# Side-chain changes in a nanobody against DNA polymerase III subunit beta

A surface that mixes exposed hydrophobic side chains with carboxylates poses a double problem: a binder has to shield the first from water without leaving the second short of polar partners. The site considered here, on a Eubacteriales protein annotated as DNA polymerase III subunit beta, is such a surface. Its helices display tryptophans and leucines, and the neighbouring strands and loops are rich in acidic residues.

Target sequence, possibly a single domain of the protein: MLDKGTVINTVTQYADAVTKEFSPAAIVLFGSYAKGEAHDESDIDVAVIFNGFSGDWLKASSLLWRLRRGISYDIEPHLLDTTDDKSGLVQHVFKTGQIIYQS

Starting nanobody (VHH): EVQLVESGGGVVQPGGSLRLSCAASGFTLSLYPDYWYRQAAGIERELIAAIRSSGAISYVDSVKGRFTISRDNSENTMYLQMNSLRAEDTGLYYCARLGLVRDSSTGGRYVARSWGQGTLVTVSS

All structures and rankings here are computed predictions, and none comes from an experiment. Each candidate is built on the running best, initially the starting nanobody, and compared with it. Residues are numbered sequentially along each chain, not by an antibody scheme, and every change is made in the binder.

## 1. L98G, L100Y and R113Y

Three CDR3 changes remove one leucine side chain and put tyrosines in place of another leucine and an arginine. The starting nanobody has no reliable placement on the target, so the old residues have no assignable partners. The candidate ranks worse and is dropped. Its placement is also uncertain, and no single change can be blamed.

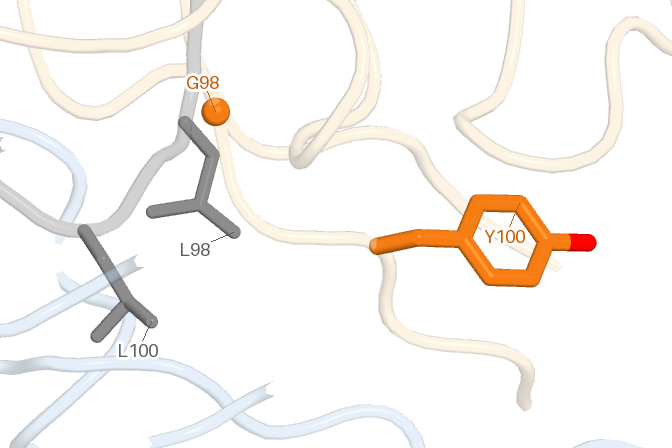
L100Y and L98G with the old binder laid onto the new pose, old side chains in gray and new in orange; target residues, blue in close-ups, are too distant to appear here. These views use one predicted model apiece and draw its polar contacts as dashes; the description keeps to bonds found in a majority of the models.

## 2. D34N, G108P and R113V

D34N neutralizes a CDR1 carboxylate, while in CDR3 G108P restricts the backbone and R113V replaces a long cation with a short branched group. None of the old residues has a defined contact. This combination ranks worse and is discarded, with no dependable interface to explain why.

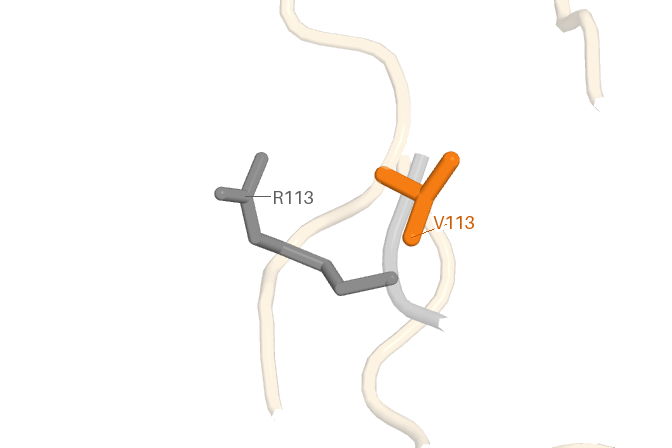
R113V with the old binder laid onto the new pose and no target residue near enough to draw.

## 3. R113Y

CDR3 residue R113, whose partners are undetermined, becomes tyrosine on its own. The candidate ranks about the same, and the start remains the running best. Docking stays uncertain, but the comparison suggests that the decline in candidate 1 involves L98G, L100Y or both.

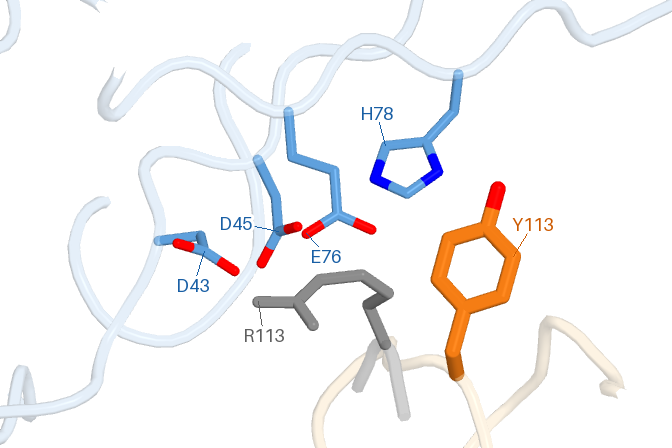
R113Y beside target D43, D45, E76 and H78.

## 4. Y35Q, R52Y and S58V

Y35Q trades a CDR1 ring for an amide, and R52Y and S58V make CDR2 less polar. What the old side chains touch is unknown. Together the changes rank worse and are left behind. The complex remains unresolved, so it offers no structural reason.

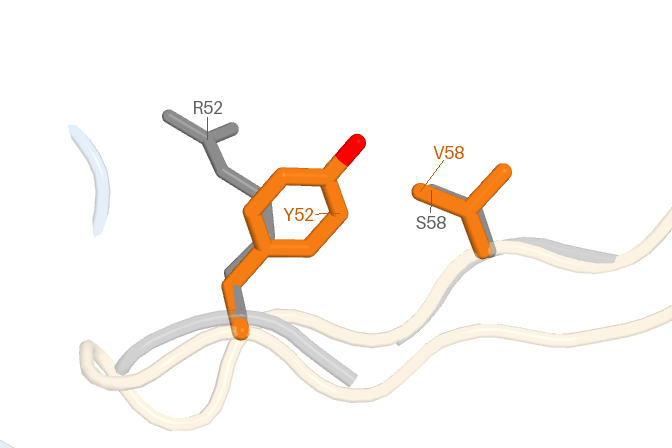
R52Y and S58V with the old binder superposed on the new pose and no target residue within drawing range.

## 5. V111L

In CDR3, V111, which has no established partner, gains a carbon and loses its beta branch. This conservative change ranks worse, so valine stays. Side-chain shape may matter here, although there is no trustworthy pose to confirm it.

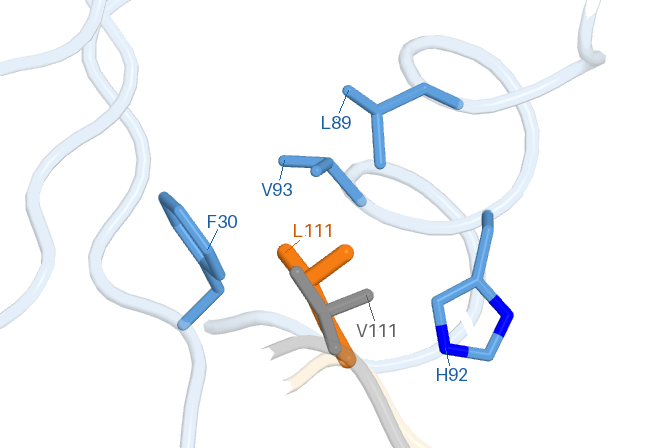
V111L with target F30, L89, H92 and V93.

## 6. L31K, R52N and V111Y

L31K adds a positive charge to CDR1, R52N removes one from CDR2, and V111Y puts a ring in CDR3. The old contacts are again undefined. The candidate ranks worse and is not kept. The result fits a preference for compactness at position 111, but the other changes could equally account for it.

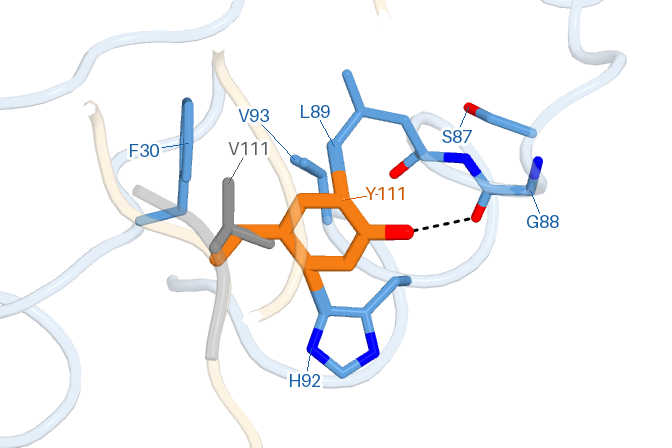
V111Y among target F30, S87, G88, L89, H92 and V93.

## 7. R52W

A rigid, neutral tryptophan replaces the flexible, charged R52 of CDR2, whose partners cannot be assigned. The candidate ranks worse, and arginine is retained. Losing a positive charge could be costly against an acidic site, though the model does not place this binder firmly enough to show that.

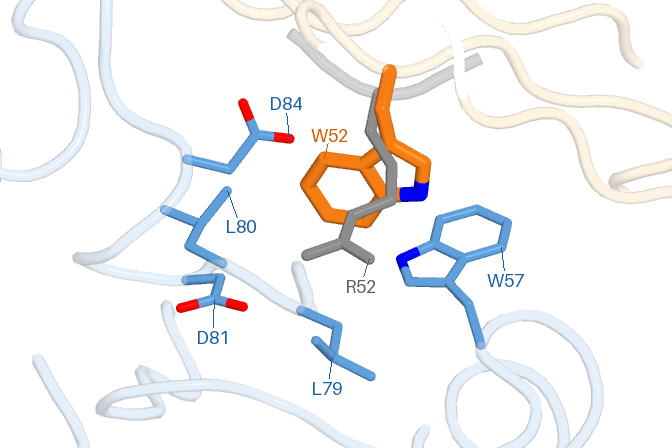
R52W near target W57, L79, L80, D81 and D84.

## 8. S53K

The adjacent S53, likewise without a known contact, becomes lysine. This ranks worse, leaving the running best as it was. No clear binding mode emerges, but simply adding positive charge to CDR2 appears insufficient.

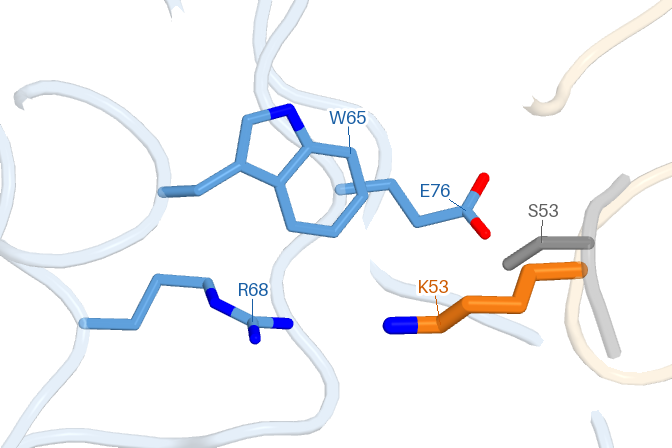
S53K with the old binder laid onto the new pose, alongside target W65, R68 and E76.

## 9. S54G

S54G removes the side chain of a CDR2 serine with no defined partner. The candidate ranks better and becomes the running best. The nanobody now has a credible placement, in which the backbone of G54 hydrogen-bonds to target D84. In this sequence background, glycine's conformational freedom may help the loop approach the carboxylate.

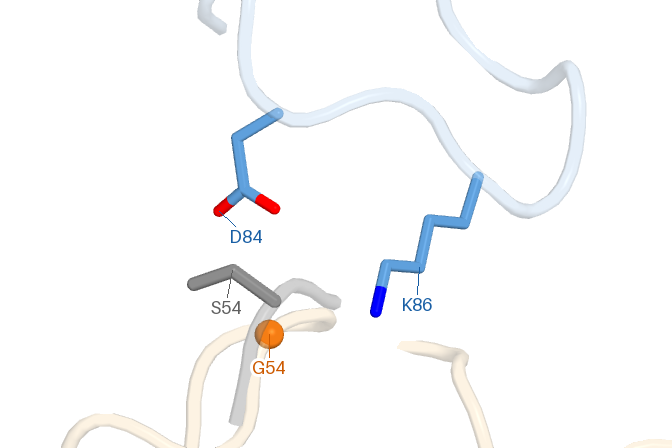
S54G beside target D84 and K86.

## 10. A50Y

The methyl group of A50 in CDR2 rests against target W57, and the change replaces it with a tyrosine side chain. The result ranks worse, so alanine is kept. The placement becomes uncertain again, plausibly because a phenol ring needs more room than this position offers.

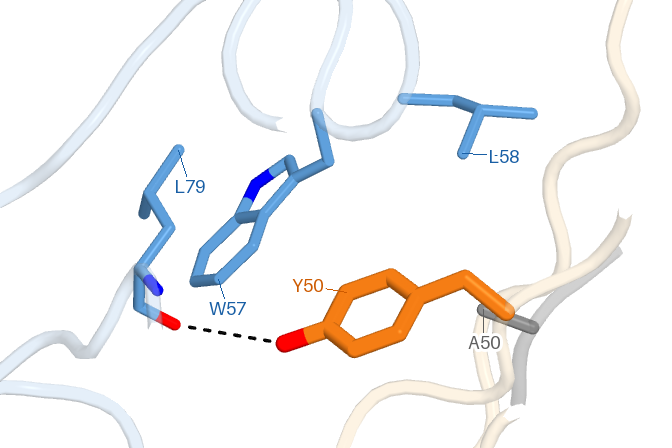
A50Y with target W57, L58 and L79.

## 11. S53R

Binder S53, which now hydrogen-bonds to both the backbone and the side chain of target D84, becomes arginine. The candidate ranks far worse and is rejected. No reliable pose survives. Arginine could in principle pair with aspartate, but like the lysine in candidate 8 it is probably too long for a place where serine bonds at close range.

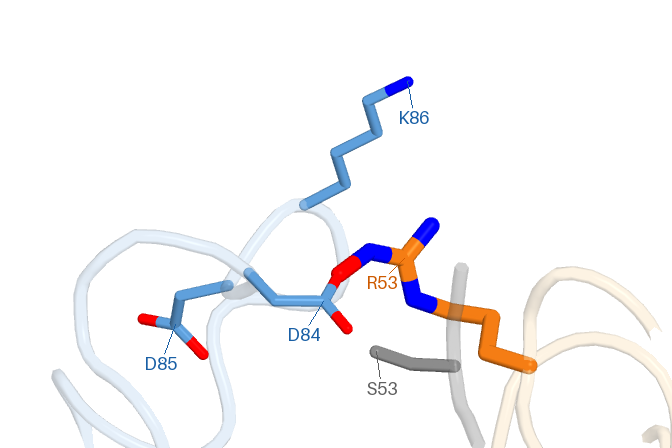
S53R near target D84, D85 and K86.

## 12. P33I

P33 in CDR1 lies against target L89. Isoleucine keeps the position hydrophobic while freeing the backbone from the proline ring. This candidate ranks far better, and P33I joins S54G in the running best.

The contacts alone do not explain the gain. I33 only grazes target L80 and L89, binder Y32 loses its packing against target S87, and binder S53 loses its hydrogen bond to the backbone of target D84. The benefit may instead lie in the shapes that CDR1 can adopt without proline.

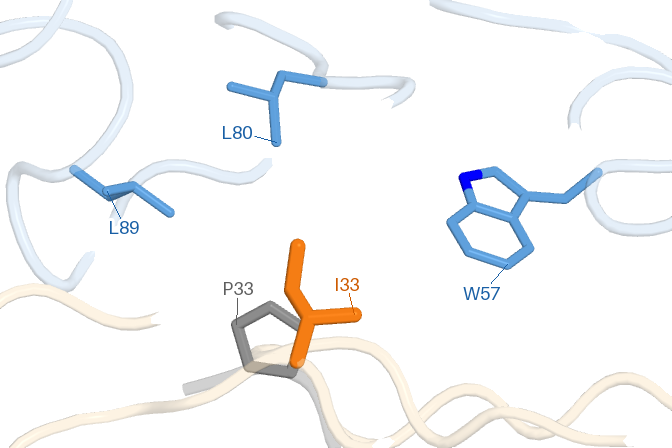
P33I with target W57, L80 and L89.

## 13. S58W

Binder S58 in CDR2 touches target L58 and is enlarged to tryptophan. The change ranks far worse and is not carried forward. The new ring still meets target L58, but binder L100 in CDR3 loses its contact with target L89. Bulk on one side of the interface may tilt the nanobody away from the other.

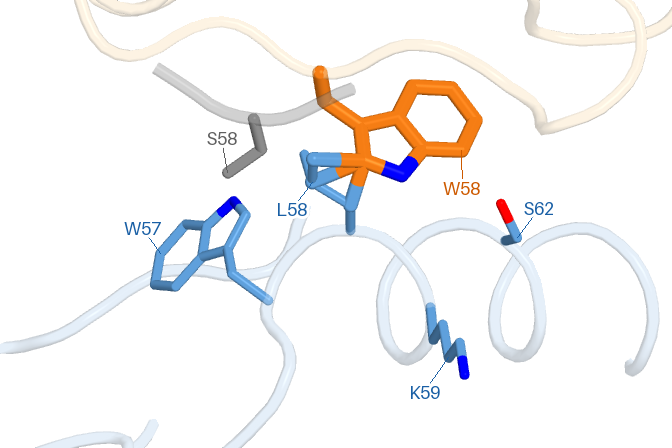
S58W beside target W57, L58, K59 and S62.

## 14. G54S, R109E and R113D

G54S restores serine at a position now only brushing target D84, and two CDR3 arginines become acidic. R109 lies against target H92 and bonds to it through its own backbone. R113 forms salt bridges with target D43, D45 and E76 and leans on H78. The candidate ranks far better, and all three changes enter the running best.

S54 still only brushes target D84, and E109 hydrogen-bonds to target H92. D113 gives up the salt bridges and sits near the like charges of target D45 and E76, which by itself should be unfavourable. Elsewhere, binder Y32 gains packing against target L80 and L89 and a hydrogen bond to the backbone of D81. Binder A50, V60 and L98 lose their packing against target W57, L58 and F30, respectively. A shift that seats Y32 more fully may outweigh these costs, but no individual change can be credited.

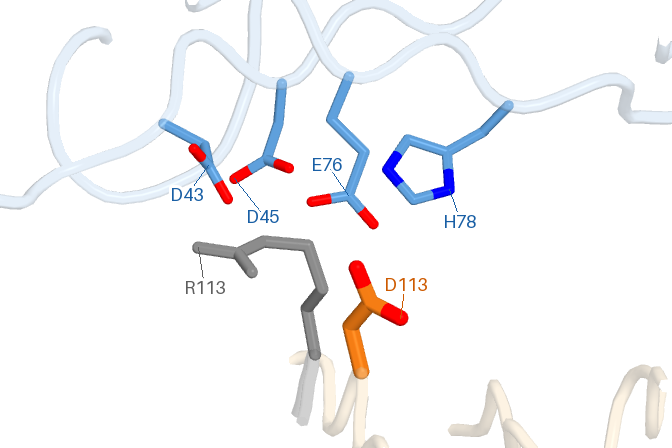
R113D with target D43, D45, E76 and H78.

## 15. L100T

L100 in CDR3 spans target G88, L89 and H92, and is replaced by the shorter, more polar threonine. The candidate ranks worse, so leucine stays. Of those partners, T100 keeps only L89. Binder V111 comes against target H92, and binder E109 now bonds to that histidine through its backbone instead of its side chain. These adjustments apparently do not replace leucine's hydrophobic coverage.

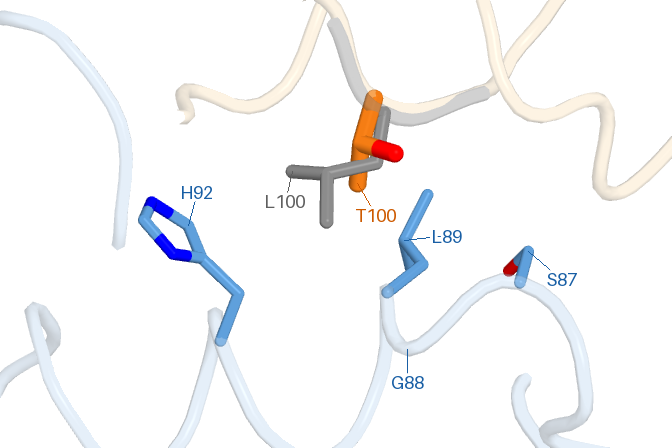
L100T near target S87, G88, L89 and H92.

## 16. A50Y

Tyrosine again replaces binder A50, which in the present running best makes only glancing contact with target W57 and L58. This time it ranks far worse, and it is again set aside. Y50 presses against both residues, and new contacts appear between binder S30, E109 and D113 and target S87, H92 and H78, respectively. However, target W57 loses its packing with binder I33 and its hydrogen bond with binder Y35, while binder L47 parts from target S61. The ring seems to win its contacts by displacing better-fitting neighbours.

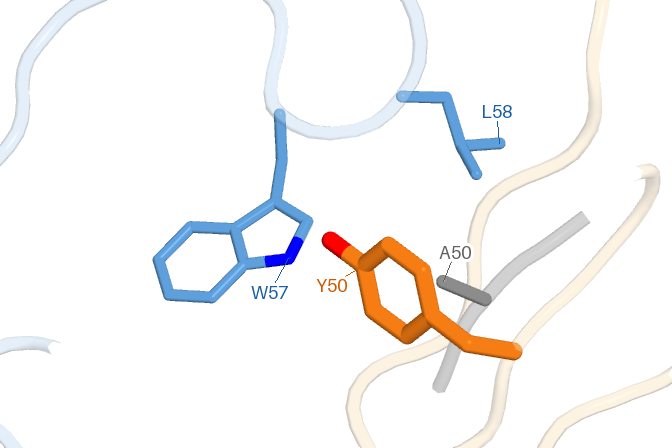
A50Y beside target W57 and L58.

## 17. Y35F, G99E and Y110N

Y35F removes the hydroxyl from a CDR1 tyrosine that hydrogen-bonds to target W57 and rests on L58. In CDR3, G99E and Y110N alter residues that lightly touch target L89 and H92, respectively. The set ranks far worse and is discarded, and the binder can no longer be placed reliably. The missing hydroxyl and a new charge beside a target leucine are both plausible causes, but the three effects cannot be separated.

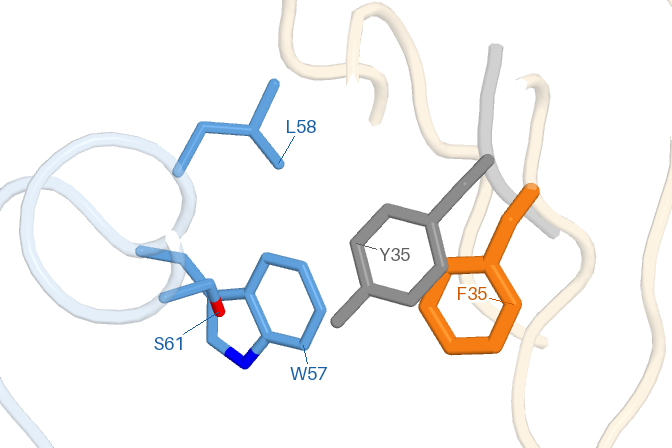
Y35F with target W57, L58 and S61.

## 18. Y59M

Methionine replaces Y59 of CDR2, which makes marginal contact with target L58. The ranking is essentially unchanged, and the running best keeps tyrosine. M59 touches the same leucine just as lightly, suggesting that the interface depends little on this side chain.

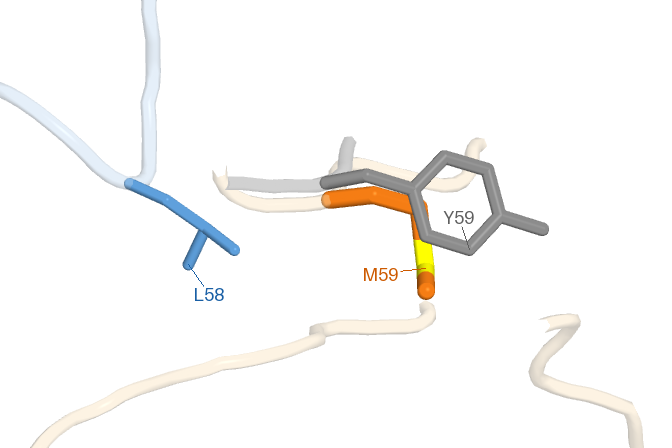
Y59M beside target L58.

## 19. I33A, S53A and R102D

I33A shortens a CDR1 residue that now sits against target W57, and S53A removes a CDR2 hydroxyl that no longer has a consistent target partner. R102D reverses the charge of a CDR3 residue hydrogen-bonded to the backbone of target S87. The candidate ranks far worse and is not adopted. Its pose becomes indeterminate, perhaps through loss of the I33 packing or the R102 bond, although none of the changes is tested alone.

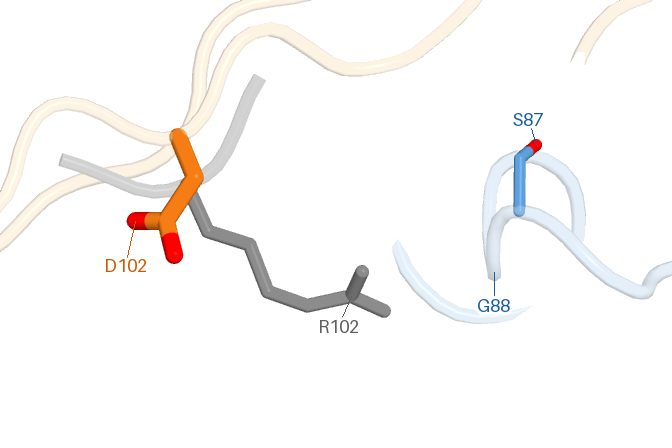
R102D near target S87 and G88.

## The best design and what the target favours

Candidate 14 is the best overall. It ranks far better than the start, and its interface is predicted with confidence. Because position 54 returns to serine, it differs from the start only by P33I, R109E and R113D.

Final nanobody: EVQLVESGGGVVQPGGSLRLSCAASGFTLSLYIDYWYRQAAGIERELIAAIRSSGAISYVDSVKGRFTISRDNSENTMYLQMNSLRAEDTGLYYCARLGLVRDSSTGGEYVADSWGQGTLVTVSS

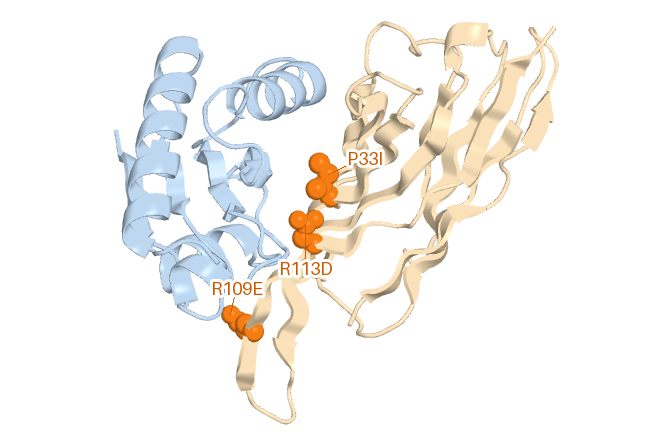
The whole final complex, with the target in pale blue, the binder in pale orange and the side chains that differ from the start as orange spheres.

The predictions favour a binder that covers two hydrophobic patches. Around target W57 and L58, this means isoleucine at binder position 33, a hydrogen-bonding tyrosine at 35, and an arginine at 52 that lies against W57 while pairing with target D84. Framework L47 and W115 extend the coverage to target W65. Around target L89, it means the aliphatic binder residues L98, L100 and V111. The aromatic binder residue Y32 links the two patches.

Polar contacts complete the modelled interface. Binder R102 and E109 hydrogen-bond to the target's S87 backbone and H92, while framework E44 and D61 form salt bridges with target R69 and K59. Salt bridges from binder position 113 appear dispensable, though an acid there is not shown to help by itself.

The predictions argue against bulky side chains at binder positions 50 and 58, long cations at 53, proline at 33, tryptophan at 52, a short polar residue at 100 and enlargement at 111. Overall, they favour closely fitted hydrophobic side chains in CDR1 and CDR3, with small residues at 50, 53 and 58 that appear to leave them room to reach the target.